# Fitting a helical minibinder to a DUF3791 domain

A binder for this site had to solve a mixed chemical problem. The target, a DUF3791 domain-containing protein from the FCB group of bacteria, presented helices on which aromatic and aliphatic side chains lay among charged ones. Covering the greasy parts risked taking water away from those charges without offering them a partner.

Target sequence: MRDQVLWRKTGRIVAMLADHLNIDVERALDILYNSHTYALLSNPDSGLQLQSDQYILADLLQELDV

Starting binder, 85 residues: MSEKEKLIKEVEKNSKELEKLVKEAKEKGLSEDELVKIATHGVSAAKSIVAEAKEDDDVDLLQLKLLAAATKYLIKKVEKIIKNN

Backbone model:
Amino acid sequence: MRDQVLWRKTGRIVAMLADHLNIDVERALDILYNSHTYALLSNPDSGLQLQSDQYILADLLQELDV
Amino acid sequence: MSEKEKLIKEVEKNSKELEKLVKEAKEKGLSEDELVKIATHGVSAAKSIVAEAKEDDDVDLLQLKLLAAATKYLIKKVEKIIKNN
Repeated sequence: MRDQVLWRKTGRIVAMLADHLNIDVERALDILYNSHTYALLSNPDSGLQLQSDQYILADLLQELDV
Repeated sequence: MSEKEKLIKEVEKNSKELEKLVKEAKEKGLSEDELVKIATHGVSAAKSIVAEAKEDDDVDLLQLKLLAAATKYLIKKVEKIIKNN
């Protein structure tokens, strides 16, 4: 996934996470960037970047056990 | 000034500041730090998205807001990484 595509997708996921957990964007960014889900999302070999925003959010929420 | 123009300017400002910090971090040998790598790609993404936003009237304001927030977040984190090393 190239930089702008990853960043647009990441941005949408941050917004969805912040809304789901009722937290601000800064906290959601901190959670996402330090997550294993993001490590996979940013790695083109994982294939996670090809999944829907909802799928990736679900994966992230499962990682956080929420 | 429109909200779009304000956000573009904020992203441009943040991108320039982040780029300086990334260069400084790399000069200190911190190029393999995961947040420095994220920030490096963030500068590239910010430049591309801003260029697209200036050419296209139908730009997603939410995307610009999130990009401004993400670049601001990374400025803080890279500054801390530099300071702690």

All structures and outcomes here were computed, and none was tested experimentally.

The binder's second helix lay along the target's Asp3, Gln4, Trp7 and Arg8. Its third helix ran across the target's Trp7, Val25 and Leu29 and brought lysines to Glu26 and Asp30. Each design was made from the reference, meaning the best binder up to that point, and compared with it.

## 1. K65Y

The binder's Lys65, in the third helix, had no lasting contact with the target. The predicted effect of K65Y on binding was favorable, and this design became the reference. The new tyrosine only grazed the target's Val25. A ring may have suited that nonpolar edge better than a charge, though so light a contact hardly explained the gain.

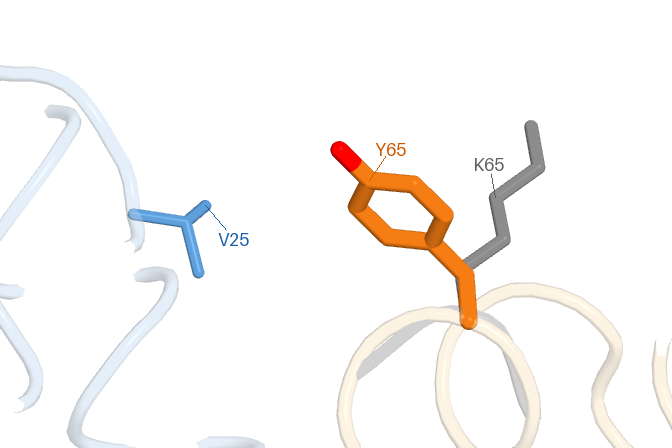
K65Y beside the target's Val25, with the old side chain in gray, the new one in orange and target residues in blue. Only one of the repeated predictions is pictured each time, with dashes for its possible hydrogen bonds; the text follows the consensus of the predictions, so the two can differ.

## 2. A45S

The binder's Ala45, in the second helix, rested against the target's Asp3 and Trp7. With A45S, predicted binding deteriorated. Serine stayed against Trp7 and hydrogen-bonded to the backbone of Asp3, but the binder's Ser44 lost its own bond to Asp3. The hydroxyl seemed to have traded one bond for another while making a snug spot more polar.

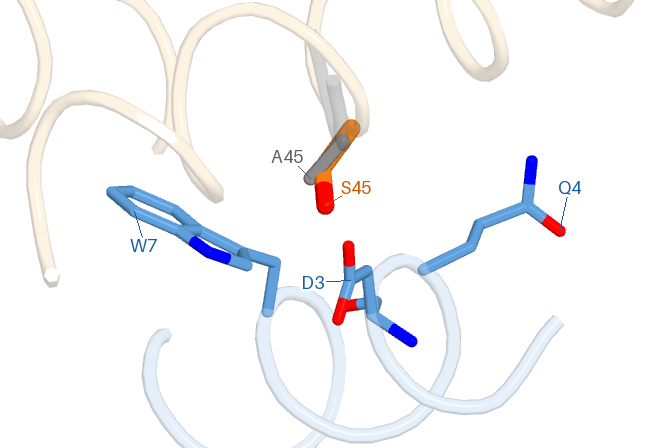
A45S with the target's Asp3, Gln4 and Trp7.

## 3. A45N

A45N put an amide in place of the same methyl group beside the target's Asp3 and Trp7. This variant was impaired in modelled binding. Asparagine kept both contacts and bonded to the backbone of the target's Gln4. However, the binder's Ser44 lost its bond to Asp3, and its Ile49 left the target's Arg8. The larger polar group probably unsettled its neighbors.

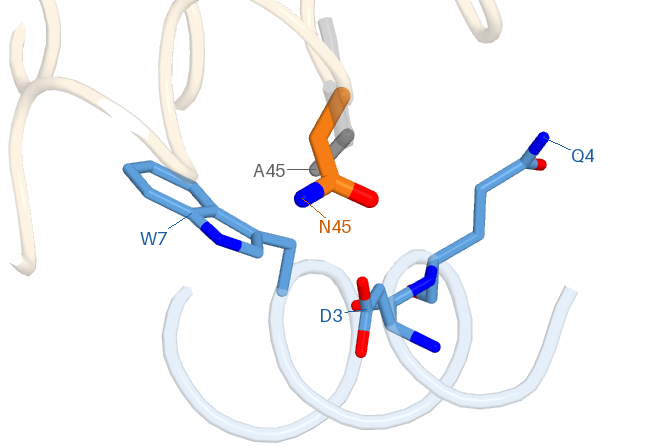
A45N with the target's Asp3, Gln4 and Trp7.

## 4. I49T

The binder's Ile49, one turn further along, lay against the target's Gln4 and Arg8. Relative to the reference, I49T was expected to bind worse. Threonine hydrogen-bonded to Gln4 but gave up the packing against both residues. Long polar side chains have nonpolar stems, and covering these was apparently worth more than the new bond.

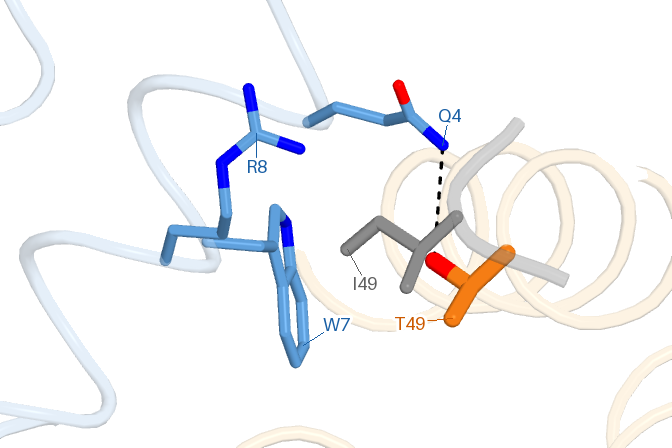
I49T with the target's Gln4, Trp7 and Arg8.

## 5. A45L+L66E

The binder's Ala45 touched the target's Asp3 and Trp7, while its Leu66, in the third helix, covered Gly11, Ala15 and Val25. For A45L+L66E, the prediction was strongly unfavorable. The binder could not be placed reliably, so no new contacts could be read. Leucine may have crowded a tight spot, or glutamate may have brought charge onto a nonpolar patch, and the pair could not separate these explanations.

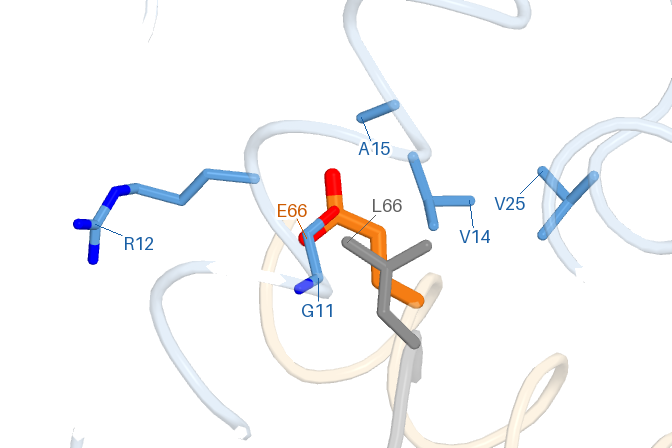
L66E with the target's Gly11, Arg12, Val14, Ala15 and Val25.

## 6. A45D

A45D changed only the alanine facing the target's Asp3 and Trp7. Computed binding deteriorated sharply. Aspartate hydrogen-bonded to Trp7 but sat close to the negative charge of Asp3. The binder's Ser48 gained a bond to the target's Gln4, while its Ile38 and Ile49 lost contact with Trp7 and Arg8, respectively. Repulsion probably added to the cost of a larger, polar side chain here.

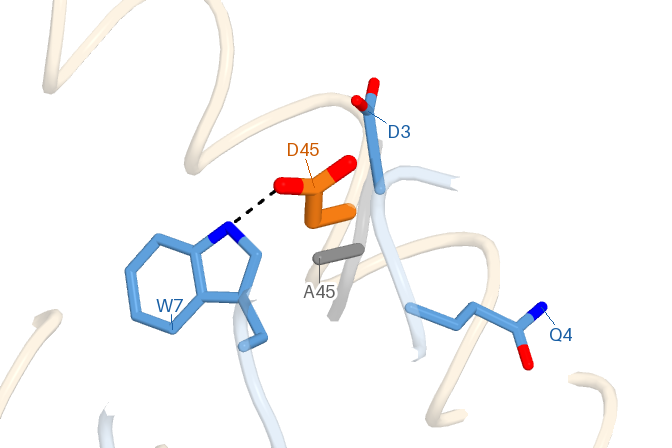
A45D with the target's Asp3, Gln4 and Trp7.

## 7. H41T

The binder's His41, in the second helix, touched and hydrogen-bonded to the target's Asp3. The H41T variant was improved in predicted binding and became the reference, retaining K65Y. Threonine still touched Asp3 but bonded to the target's Trp7 instead, and the binder's Ser44 settled against Asp3. The smaller side chain may have allowed a closer fit.

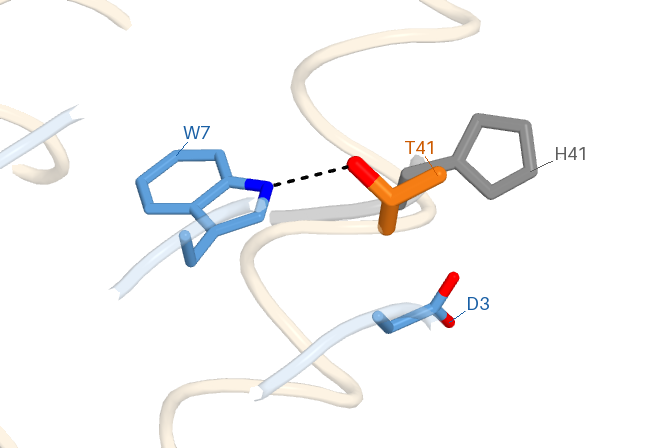
H41T with the target's Asp3 and Trp7.

## 8. V11I

The binder's Val11, in the first helix, made no consistent contact with the target. V11I was expected to bind about as well as the reference and was not kept. Isoleucine did not reach the target either, as one might expect of a conservative replacement away from the interface.

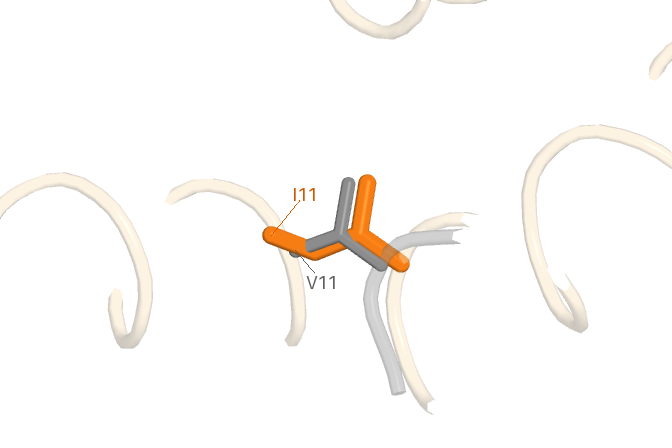
V11I, with no target residue near enough to be drawn.

## 9. L74Y

The binder's Leu74, in the third helix, nestled against the target's Trp7 and Tyr33. The computed effect of L74Y on binding was unfavorable. Tyrosine reached the same rings, but the binder's Leu67 lost its contact with Trp7. The bulkier side chain may have disturbed the packing nearby without covering anything new.

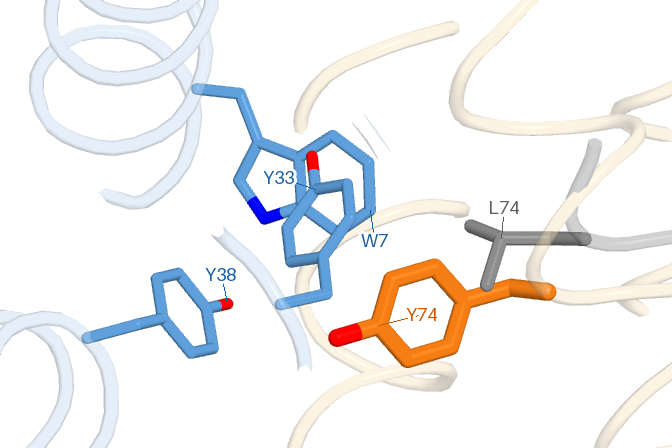
L74Y with the target's Trp7, Tyr33 and Tyr38.

## 10. K77L

The binder's Lys77, late in the third helix, formed a salt bridge with the target's Asp30. With K77L, modelled binding fell steeply. Leucine found no stable partner, and the binder's Ala70 lost contact with the target's Leu29. The charge pair had probably helped hold this stretch of helix against the target.

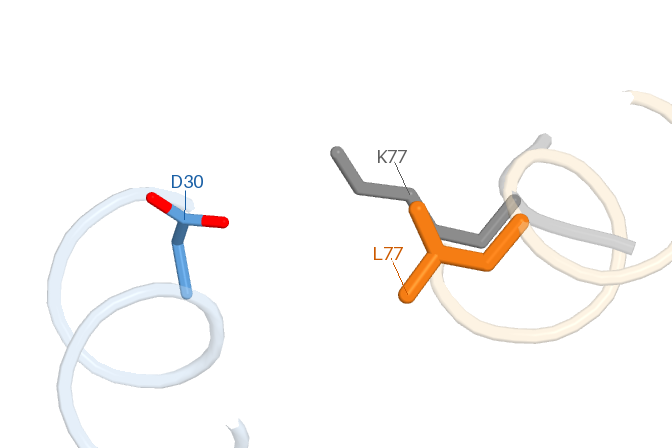
K77L with the target's Asp30.

## 11. Q63F+L74K

The binder's Gln63, early in the third helix, lay against and hydrogen-bonded to the target's Arg8, while its Leu74 touched Trp7 and Tyr33. The Q63F+L74K variant was severely impaired in predicted binding. Both new residues kept the packing partners, but the bond to Arg8 disappeared. Despite some new contacts elsewhere, the binder's Thr41 lost its bond to Trp7 and its Ser44 let go of the target's Asp3. Placing a charge among aromatic rings was a plausible cost, although neither replacement was isolated.

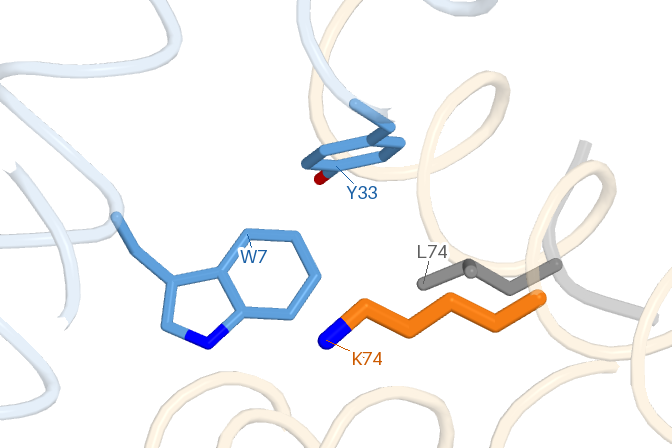
L74K with the target's Trp7 and Tyr33.

## 12. S44Y

The binder's Ser44, in the second helix, sat against the target's Asp3 and hydrogen-bonded to it. S44Y was predicted to bind worse than the reference. Tyrosine merely brushed Asp3, and a new bond from the binder's Ser48 to the target's Gln4 did not compensate. The ring presumably held its hydroxyl too far out to do serine's job.

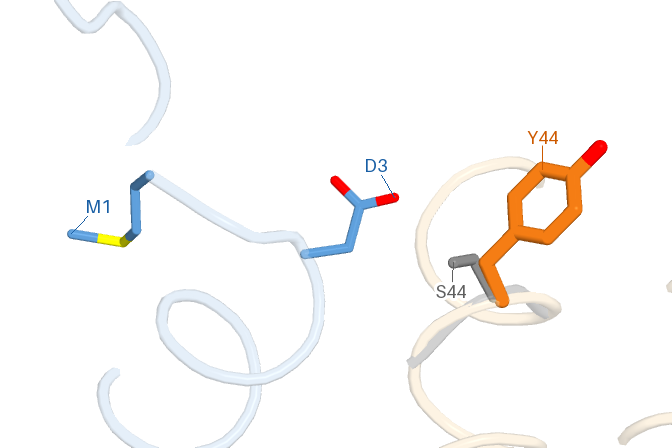
S44Y with the target's Met1 and Asp3.

## 13. T41V+I49Y

The binder's Thr41 touched the target's Asp3 and bonded to Trp7, while its Ile49 covered Gln4 and Arg8. The prediction for T41V+I49Y was strongly unfavorable. Valine, lacking a hydroxyl, kept only the Asp3 contact, and tyrosine retained isoleucine's partners. The binder's Ser44 and Ser48 lost packing contacts, and its Gln63 lost the bond to Arg8. The missing hydroxyl, the added bulk or both may have loosened the interface.

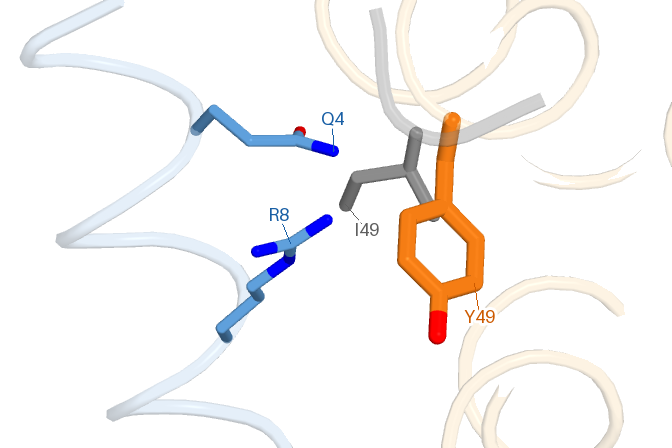
I49Y with the target's Gln4 and Arg8.

## 14. I49W

I49W alone replaced the isoleucine lying on the target's Gln4 and Arg8. Predicted binding declined. Tryptophan kept Arg8 and reached the target's Trp7 but left Gln4, and the binder's Gln63 shifted its bond to the backbone of Arg8. Since threonine had also fared worse, this position seemed to suit a medium-sized aliphatic group.

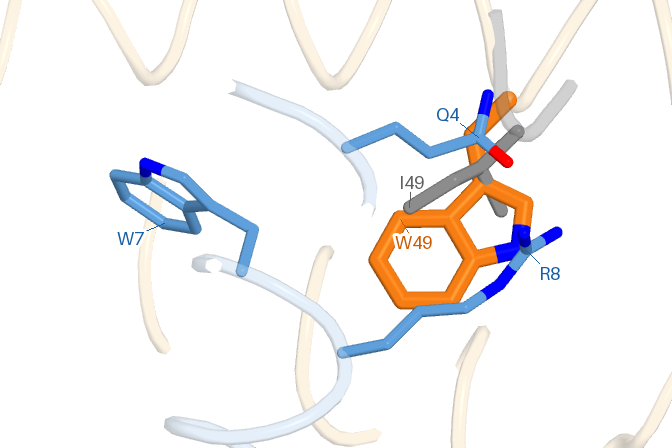
I49W with the target's Gln4, Trp7 and Arg8.

## 15. Q63M

In the reference, the binder's Gln63 both touched and hydrogen-bonded to the target's Arg8. The Q63M variant was essentially unchanged in computed binding and was not kept. Methionine preserved the packing without the bond, suggesting that a flexible chain of similar length supplied most of what this position needed.

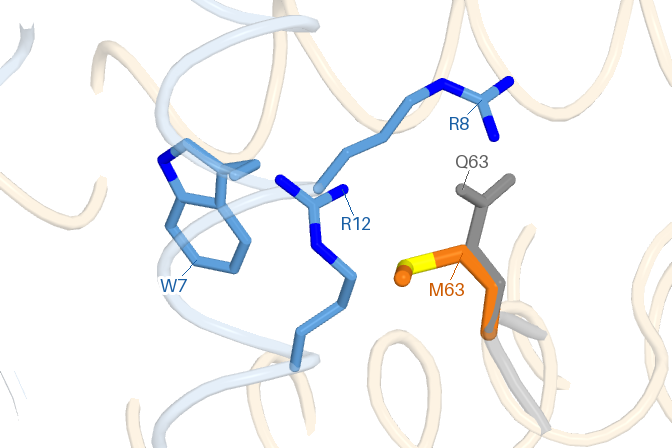
Q63M with the target's Trp7, Arg8 and Arg12.

## 16. I38M+Y73T

The binder's Ile38, in the second helix, touched the target's Tyr33 and Tyr38. Its Tyr73, in the third, spanned the target's Leu29, Asp30 and Tyr33 and bonded to Asp30. I38M+Y73T was expected to bind far worse than the reference. Methionine kept isoleucine's partners, whereas threonine lost Asp30 entirely. The binder's Lys77 gained contact with Tyr33, but its Leu67 left the target's Trp7. Losing the broad ring was a likely cause, though methionine could have contributed.

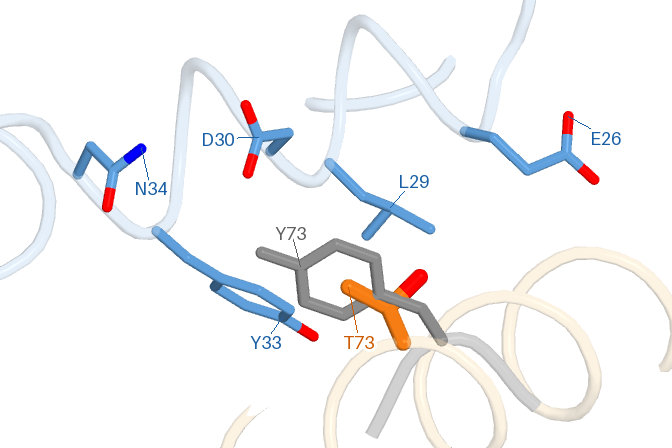
Y73T with the target's Glu26, Leu29, Asp30, Tyr33 and Asn34.

## 17. L35M+G42V

In the binder's second helix, Leu35 had no regular target contact, and Gly42 only skimmed the target's Trp7. The predicted effect of L35M+G42V was strongly favorable, and both replacements joined the reference. Methionine lay against the target's Tyr33, which valine lightly touched.

Contacts around Trp7 also shifted. The binder's Ile49 now reached it and Gln63 bonded to it, while Thr41 lost its bond and Leu74 its contact. Gln63 also moved its bond with the target's Arg8 to that residue's backbone. Added nonpolar bulk may have reseated the binder, but neither replacement could be credited alone.

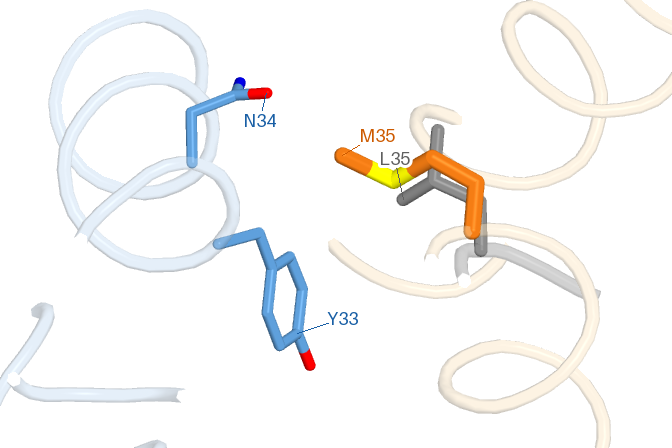
L35M with the target's Tyr33 and Asn34.

## 18. M35K

The binder's new Met35 rested on the target's Tyr33. With M35K, modelled binding held steady, and the reference kept methionine. Lysine hydrogen-bonded to the target's Asn34 instead, and the binder's Leu74 lost contact with Tyr33. The new bond may have offset the lost packing, or Val42 may have supplied much of the preceding gain.

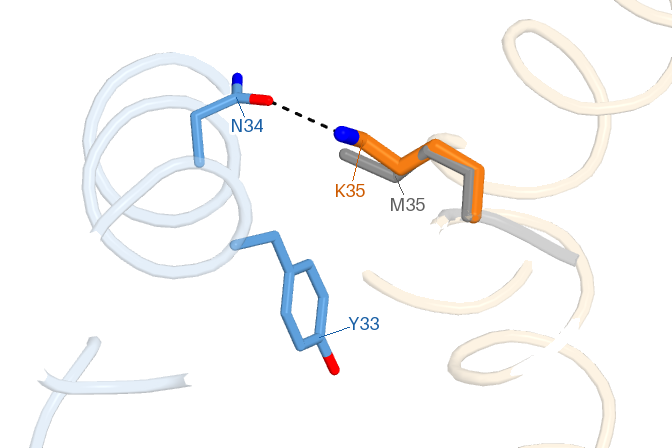
M35K with the target's Tyr33 and Asn34.

## 19. Y73F

The binder's Tyr73 lay across the target's Leu29, Asp30 and Tyr33, with a hydrogen bond to Asp30. The Y73F variant was about unchanged in predicted binding and was not kept. Phenylalanine preserved the packing and lost only the bond, suggesting that the ring mattered more than its hydroxyl.

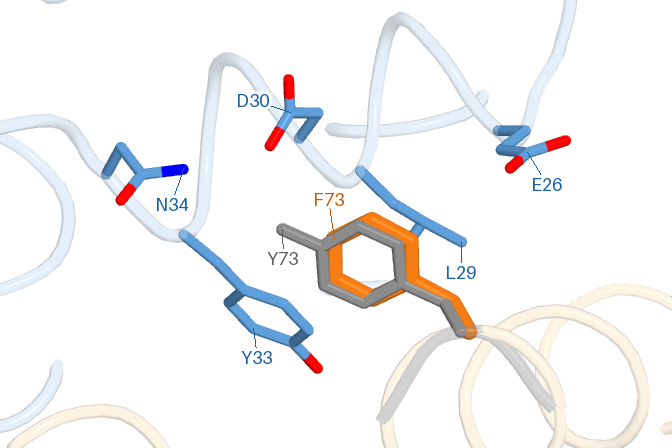
Y73F with the target's Glu26, Leu29, Asp30, Tyr33 and Asn34.

## What the predictions favored

The best binder was design 17, carrying L35M+H41T+G42V+K65Y. It was predicted to bind far better than the starting binder, with a confidently modelled interface.

Final sequence: MSEKEKLIKEVEKNSKELEKLVKEAKEKGLSEDEMVKIATTVVSAAKSIVAEAKEDDDVDLLQLYLLAAATKYLIKKVEKIIKNN

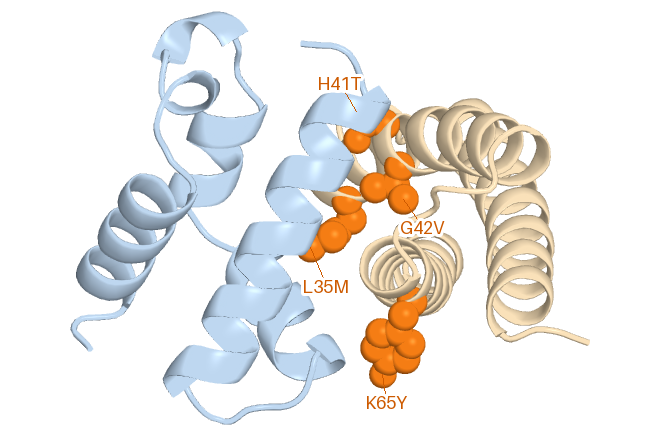
The final complex, with the target in pale blue, the binder in pale orange and side chains that differ from the start as orange spheres.

The predictions favored a largely nonpolar surface around the target's Trp7, supplied by the binder's Ala45, Ile49, Leu66, Leu67 and Ala70. Alanine outperformed every alternative tried at binder position 45, and medium-sized aliphatic groups did best at 49 and 74. Near the target's Asp3, small hydroxyl-bearing residues suited binder positions 41 and 44. The target's Arg8 accepted glutamine or methionine at binder position 63.

On the other side, the target's Leu29 and Tyr33 were well served by an aromatic ring at binder position 73, with Ile38 and Leu74 also against Tyr33. The models favored valine at binder position 42 together with methionine or lysine at 35, and tyrosine over lysine at 65. The binder's Lys77, paired with the target's Asp30, appeared especially important. Its other salt bridges, Glu52 to Arg8 and Lys76 to Glu26, were present in the final model but were never probed.

The predictions argued against placing an acid beside the target's Asp3, removing the positive partner of Asp30, or putting large rings at binder positions 44, 49 and 74. They also gave little reason to add a hydrogen bond at the expense of packing that already fitted.